# Shaping a minibinder against sarcosine oxidase subunit gamma

The target is sarcosine oxidase subunit gamma from Rhizobiaceae, or possibly one domain of it, and the binder has 67 residues. Nothing here is measured in a lab: the structures are computed, and each effect is called from the modelled interface.

Target: MAYDYQAVHALDGTIGAVPGQRANHLAVHRATAIAVVLAAPGHGAEAAGILVADGAFEARFCGPGEWLVLSEVHAPETLVAELSVRLGAFAFVVDQSHGRVALTLSGPDAARILANGIAVDLHPGAFAVGRAATMLCNHLSVNLARTGVDRFDLVVMRSFAEAFVADLKLMARSHDLSVDFATR

Starting design: SRKEIVEKYLKIIKELKEAAEELGVDTEEMQNAAPEEYTFPMNKGMSEEELLEAVEKIVKKFKERLQ

This is the structural model for those sequences.
């Protein structure tokens, strides 16, 4: 059996409270391998180019010299090994599959919901499709990527995932929001 | 191919670092502030043409910082 991500157990009780899929939906991903890529000093441009060029992984910008890389198909150890080979001496690769939880928020009110807790301007002209960054949602760090007009991918620390989902539910209380595990 | 694009890109970056050294520009700080405005959460869906354009944008921003 490939490696299973354990953060989902912490959310079981929270997810059961909003059944079904509504206009706005928060999907929790169970089996995502996650790595952090840290550019070696002076090698940010090389690391960025290699990650941009690689079609096998989902790379997301966090900040200067730092990316999250996600895969739905690799075991965590395979993801880290392959990234390490491709990046060589240009970056360090750290397994975070146990340390992070990946989520997707979608729906016509997704940006409005996020704006209730995120101070960064999420207007499409300021945070376009294809942009990603690590920022604060209330007092919790989140990596936010805009993957469609009404679709955002999020990555949070596993230890804060339950609090983060509770915050999102409160941020969405004037909107229809369902929360469930992703079907894959 | 994607491999060829990366190899060409890495060669260009090496050449730009050598040029920056001749100009007295601190390339370490420049490169650690990699072009954050050019993010790719969906990079596996990019064509080779889109990828080449993305890499060329990174090179262009690097060159602008040598000014």
């Amino acid at each position: 059996m490939a490696y299973d991500y354990q953060a989902v157990h912490a959310l079981d009780g929270t997810i059961g409270a909003v059944p079904g899929q509504r206009a706005n939906h928060l999907a929790v991903h169970r089996a995502t391998a996650i790595a952090v890529v840290l550019a070696a000093p002076g090698h940010g441009a090389e690391a960025a180019g290699i990650l941009v060029a690689d079609g096998a992984f989902e790379a997301r910008f966090c900040g200067p010299g730092e990316w999250l890389v996600l895969s739905e198909v690799h075991a965590p150890e395979t993801l880290v090994a392959e990234l390490s080979v491709r990046l060589g001496a240009f970056a360090f690769v750290v397994d975070q599959s146990h340390g992070r939880v990946a989520l997707t928020l979608s729906g016509p009110d997704a940006a409005r919901i996020l704006a209730n807790g995120i101070a960064v301007d999420l207007h499409p002209g300021a945070f376009a499709v294809g942009r990603a960054a690590t920022m604060l949602c209330n007092h919790l760090s989140v990596n936010l990527a805009r993957t469609g007009v009404d679709r955002f991918d999020l990555v949070v620390m596993r230890s804060f995932a339950e609090a983060f989902v509770a915050d999102l539910k409160l941020m969405a209380r004037s909107h229809d929001l369902s929360v469930d595990f992703a079907t894959r | 191919s994607r491999k060829e694009i990366v190899e060409k890109y890495l060669k260009i970056i090496k050449e730009l670092k050598e040029a920056a050294e001749e100009l007295g520009v601190d390339t370490e700080e420049m490169q650690n502030a990699a072009p954050e405005e050019y993010t790719f959460p969906m990079n596996k869906g990019m064509s080779e043409e889109e990828l080449l354009e993305a890499v060329e944008k990174i090179v262009k921003k690097f060159k602008e910082r040598l000014q």

Target residues are always marked as such, and all others belong to the binder. In the starting design, helix 1 lies along the target helix spanning G44 to A53, touching it through residues including V6, Y9, L10 and I13, while K17 forms a salt bridge with target E46. Q31 in helix 2 meets target G42. The following loop reaches the target's strands, and helix 3 adds contacts through L51 and F62.

Each mutant is made from, and compared with, the current lead, the best design so far.

## Helix 1 against the target helix

What is the verdict on L10→K?

Prediction: Detrimental. L10 rests against target E46, I50 and F90, a largely nonpolar patch. With lysine, the binder cannot be placed reliably. A charge probably suits this patch poorly, even with an acid nearby.

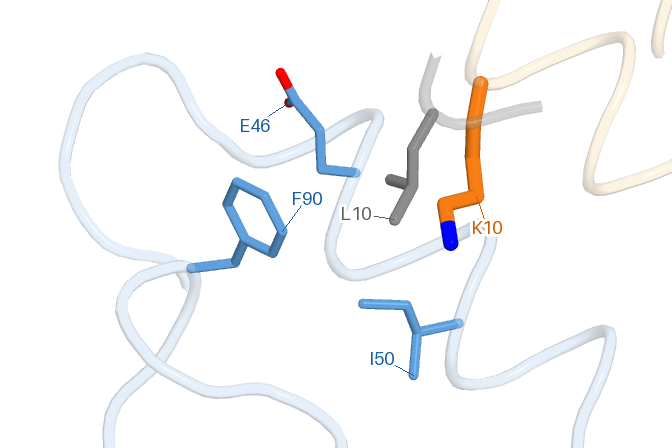
L10→K beside target E46, I50 and F90, with the old side chain gray, the new one orange and target residues blue. Here and below, any dashes link polar atoms that lie close in one sampled model; the text counts only contacts that most of the models share.

Does Y9→Q improve affinity for the target?

Prediction: No, affinity drops sharply. Y9 lies over target A45 and G49 and hydrogen-bonds to the target A45 backbone. Glutamine can also donate hydrogen bonds, yet the mutant's position is uncertain. It may lack the flat surface needed to cover such small residues.

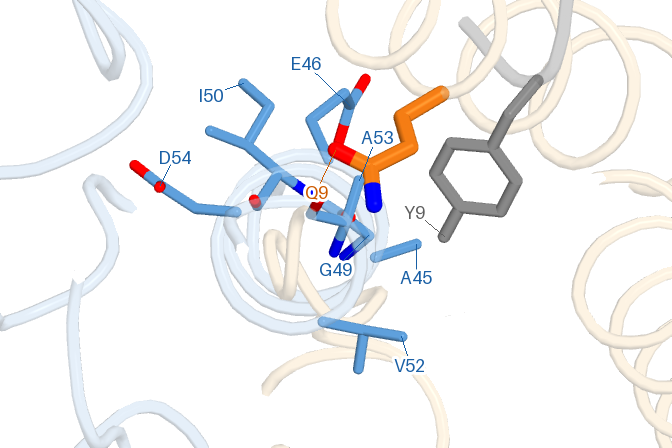
Y9→Q, overlaid on the earlier pose, near target A45 and G49.

Does Y9→H raise, lower or preserve binding?

Prediction: It roughly preserves it. Histidine keeps the hydrogen bond and the contact with target G49. It gives up packing against target A45, which I58 picks up. A ring bearing a donor seems sufficient, but with no clear gain, tyrosine stays.

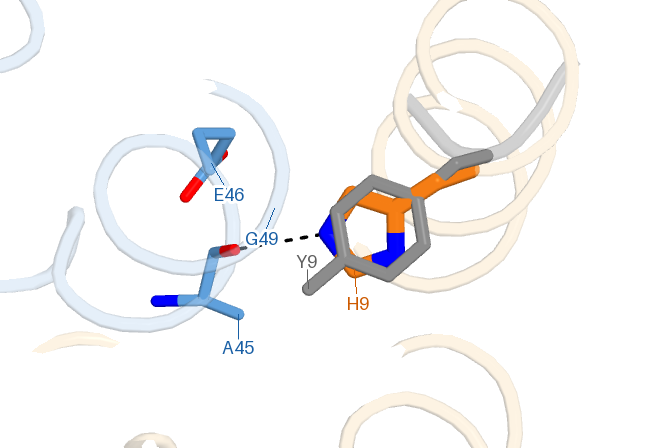
Y9→H beside target A45, E46 and G49.

Does Y9→E push affinity up or down?

Prediction: Far down. No dependable binding arrangement emerges. Glutamate has neither tyrosine's ring nor, when charged, a donor for the target A45 backbone. Its charge may also be unwelcome near target E46.

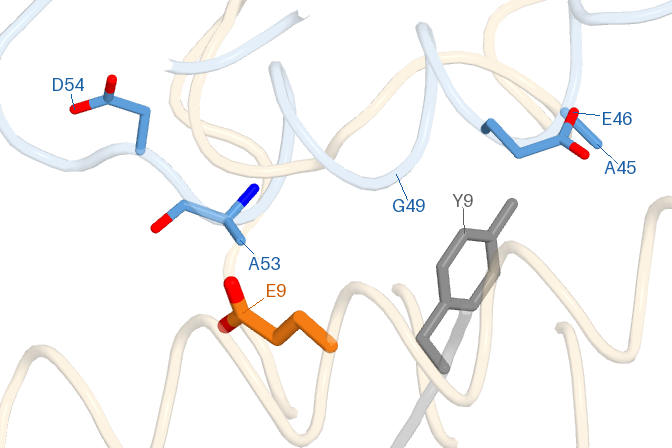
Y9→E, overlaid on the earlier pose, near target A45, E46 and G49.

## Helix 2 and the following loop

Does the Q31→E mutant enhance binding?

Prediction: Yes, greatly. Where glutamine simply touches target G42, glutamate hydrogen-bonds to the backbone of target G44 and A45. Backbone NH groups are exposed at the start of a helix and suit a carboxylate, which probably outweighs repulsion from nearby target E46.

The binder also shifts: P35 meets target P64, T39 hydrogen-bonds to target W67, and F40 reaches target A48. This mutant becomes the current lead.

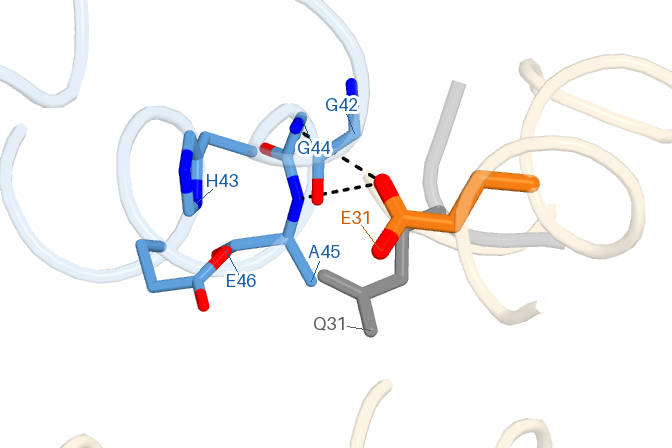
Q31→E beside target G42, H43, G44, A45 and E46.

True or false: does F40→N bind less tightly than the current lead?

Prediction: True, much less tightly. F40 sits in a hydrophobic pocket formed by target A48, L51, V52, A59 and W67. The small, polar asparagine only grazes target V52, A59 and G130. The binder moves, losing the hydrogen bonds from T39 to target W67 and from its P41 backbone to target F61. The ring appears to anchor the loop.

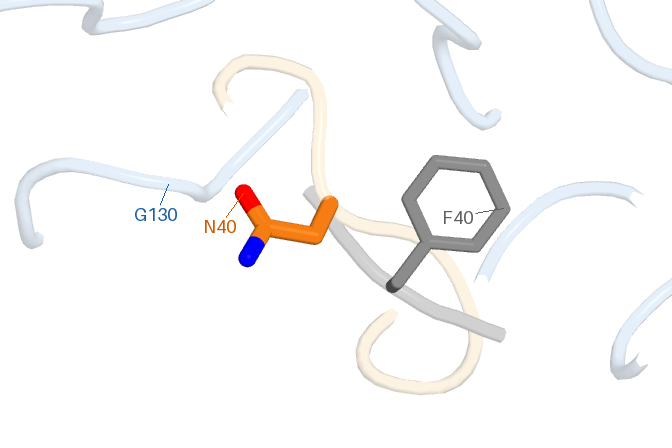
F40→N near target G130, with the earlier binder overlaid on the mutant's pose.

What is the verdict on F40→M?

Prediction: Strongly detrimental. Of the pocket contacts, methionine keeps only target V52. N43 also loses its backbone hydrogen bond with target A59, though R2 gains a bond to the target V52 backbone. Hydrophobicity alone seems insufficient, and the ring's breadth and rigidity probably matter.

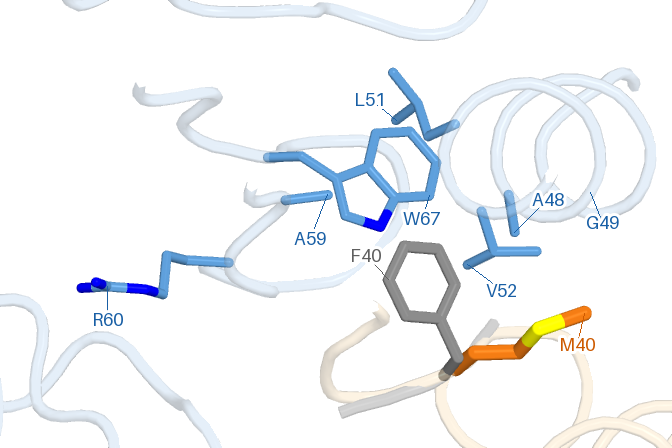
F40→M among target A48, L51, V52, A59 and W67.

## Along helix 1

Does L10→H improve affinity?

Prediction: No, affinity falls steeply. Replacing the leucine against target E46, I50 and F90 leaves the complex poorly defined. Histidine is tolerated at position 9, but its polar ring appears to fit this neighboring patch badly.

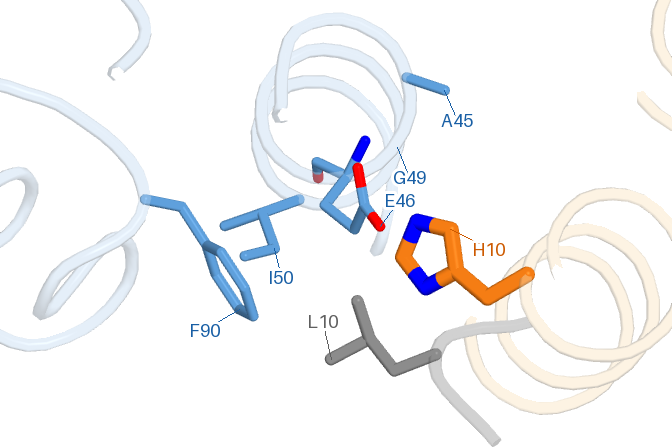
L10→H near target E46, I50 and F90.

Does V6→L raise, lower or preserve binding?

Prediction: It raises it. In the current lead, valine touches only target I50, while leucine extends to target G49 and A53 as well. Its extra reach probably fills space above these small residues.

Elsewhere, N43 gains contact with target E58 and M46 with target V52, while R2 leaves target G55 and A54 leaves target V52. The current lead now carries both Q31→E and V6→L.

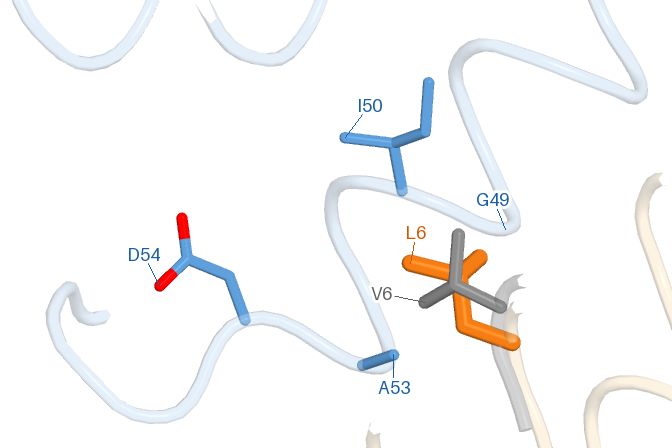
V6→L beside target G49, I50 and A53.

## The loop and its flanking helices

Does M46→F push affinity up or down?

Prediction: Sharply down. This loop methionine leans on target V52, whereas phenylalanine makes no consistent target contact. F40 also loses touch with target L51 and W67, and T39 loses its hydrogen bond to target W67. A rigid ring may disturb the loop where a flexible chain fits.

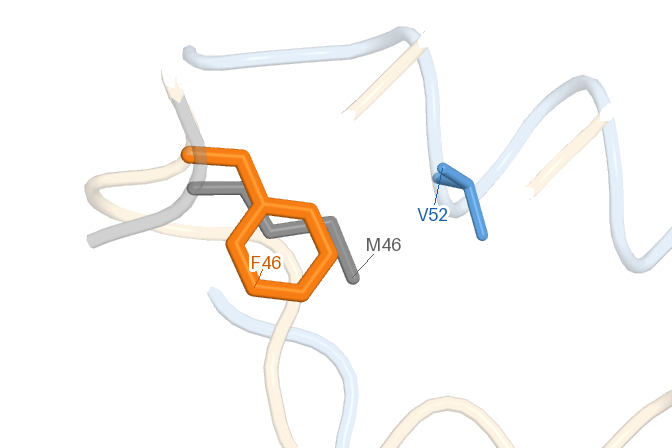
M46→F near target V52.

Does the E31→L mutant enhance binding?

Prediction: No, it greatly reduces binding. In the current lead, E31 touches target G42 and hydrogen-bonds to the backbone of target H43 and G44. Leucine cannot make those side-chain bonds and merely brushes target G42, G44 and A45. Removing the like charge near target E46 does not appear to compensate, which supports the value of an acceptor here.

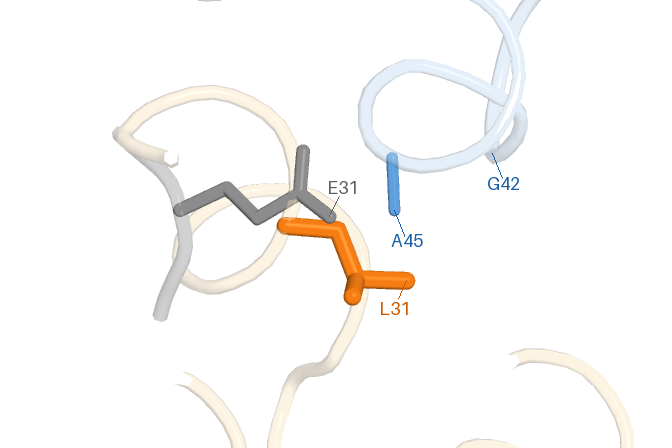
E31→L near target G42 and A45, with the earlier binder overlaid on the mutant's pose.

True or false: does I58→L bind less tightly than the current lead?

Prediction: True, by a wide margin. I58 in helix 3 only skims target A45 and A48, and leucine actually makes firmer contact with target A48. However, the loop loses its hydrogen bonds to target W67 and F61. The local contact does not explain the drop; the altered branching may upset the binder's own packing.

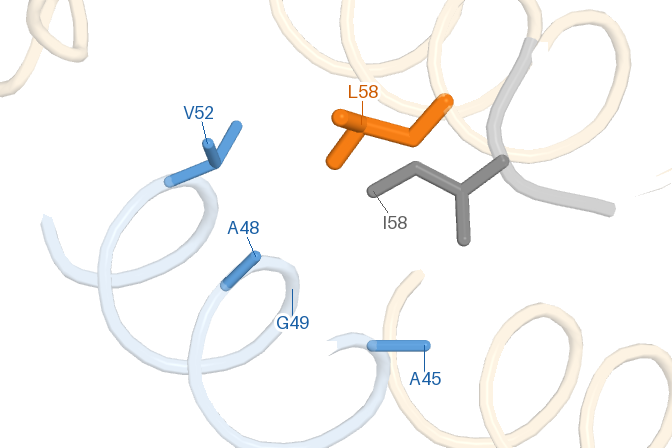
I58→L near target A45, A48 and V52.

What is the verdict on E28→L?

Prediction: Strongly detrimental. E28 in helix 2 lies against target P41 and G42, and leucine retains only the target proline. The loop's hydrogen bonds to target W67 and F61 disappear too. Glutamate may suit this edge better, though the small local change leaves the size of the drop unexplained.

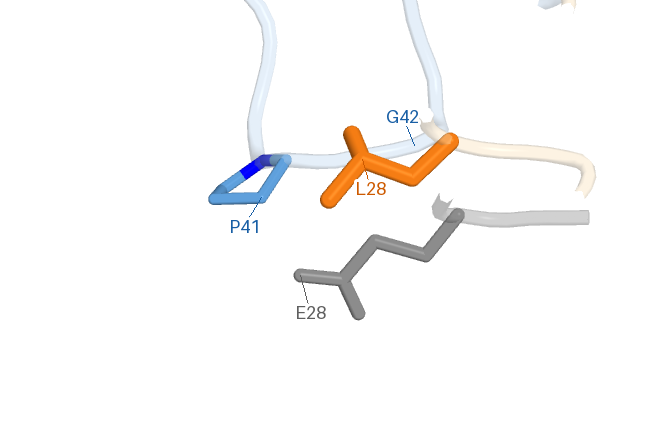
E28→L beside target P41 and G42.

## Helix 1 and the loop's strand contacts

Does R2→F improve affinity?

Prediction: No, affinity drops substantially. Near the start of helix 1, arginine has only glancing contact with target V52 and A53, and phenylalanine just grazes target A53. Farther away, E31 loses contact with target G42, Y38 with target A45, and N43 with target E58. The ring gains no useful packing, but the contacts do not show why its effect travels so far.

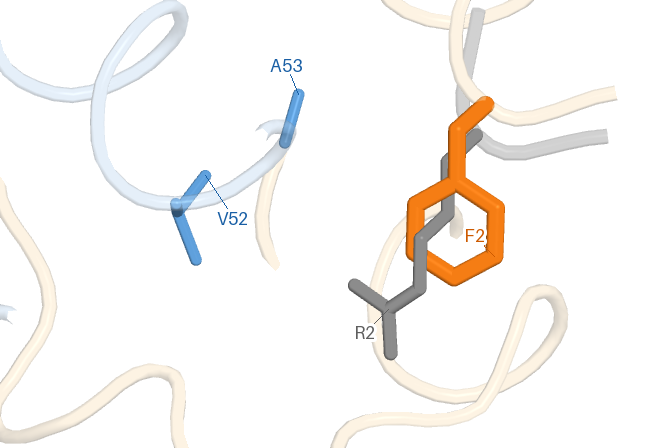
R2→F near target V52 and A53.

Does L10→R raise, lower or preserve binding?

Prediction: It lowers it considerably. In the current lead, L10 contacts only target E46, so a salt bridge might seem possible. With arginine, however, the binder has no trustworthy placement. Taken with lysine and histidine, this suggests that the position prefers a nonpolar side chain.

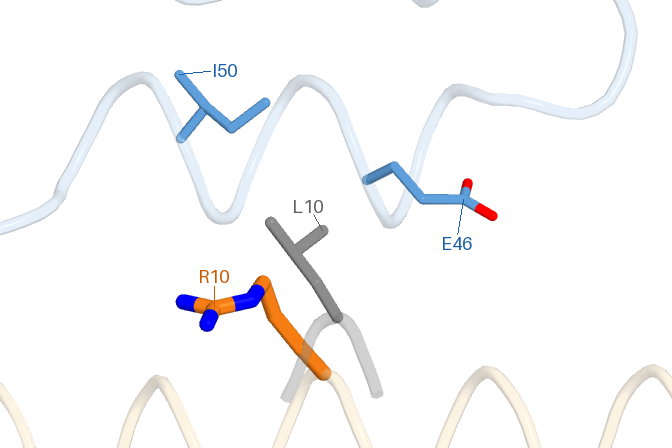
L10→R near target E46 and I50.

Does M42→H push affinity up or down?

Prediction: A long way down. This loop methionine lies against target R60, G130 and T147. Histidine keeps target T147 but trades the others for target V129. E28 also parts from target P41 and G42, and P35 moves from target P64 to target F61. A shorter, stiffer, more polar side chain probably seats the loop differently.

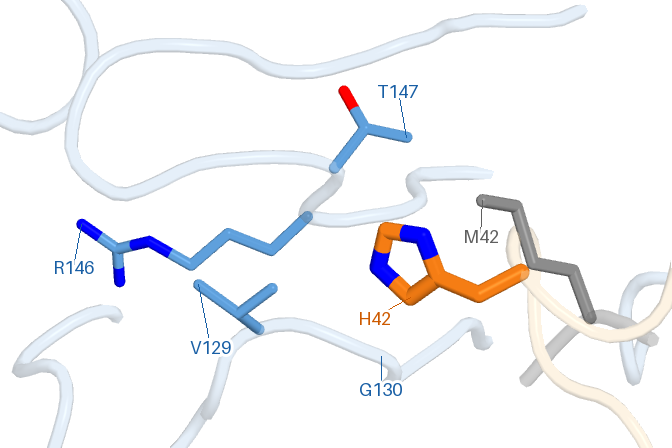
M42→H near target V129, G130, R146 and T147, with the earlier binder overlaid on the mutant's pose.

## What this target wants from a binder

The best design overall carries Q31→E and V6→L. It is predicted to bind far better than the starting design, and its interface is modelled with confidence.

Final design: SRKEILEKYLKIIKELKEAAEELGVDTEEMENAAPEEYTFPMNKGMSEEELLEAVEKIVKKFKERLQ

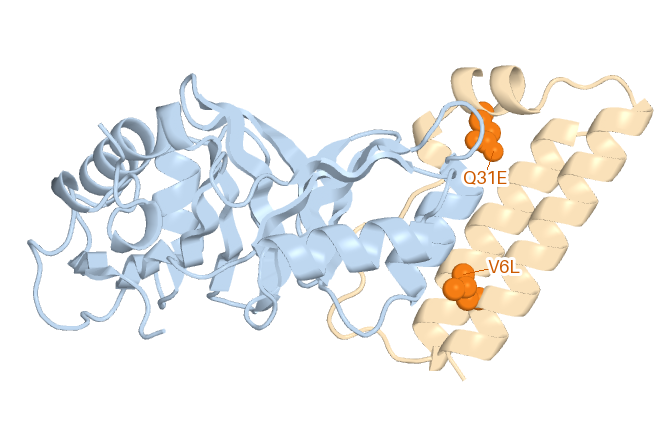
The whole final complex, with the target pale blue, the binder pale orange and side chains that differ from the start as orange spheres.

Along the target helix, the predictions favor leucine at binder positions 6 and 10, and a ring that can donate a hydrogen bond, tyrosine or histidine, at 9. At the start of that helix they favor glutamate at 31, bonding to exposed backbone. In the loop they favor phenylalanine at 40, filling the pocket beside target W67, with flexible methionines at 42 and 46. K17, N43 and K44 add polar contacts, though no mutant tests them.

The predictions discourage basic or polar replacements at 10, glutamine or glutamate at 9, leucine at 31, and smaller, nonaromatic residues at 40. They also favor keeping R2, E28 and I58, whose modest contacts understate the cost of replacing them. A mutation is best judged across the whole interface, since several predicted losses come with broken loop hydrogen bonds to target F61 or W67, well away from the changed residue.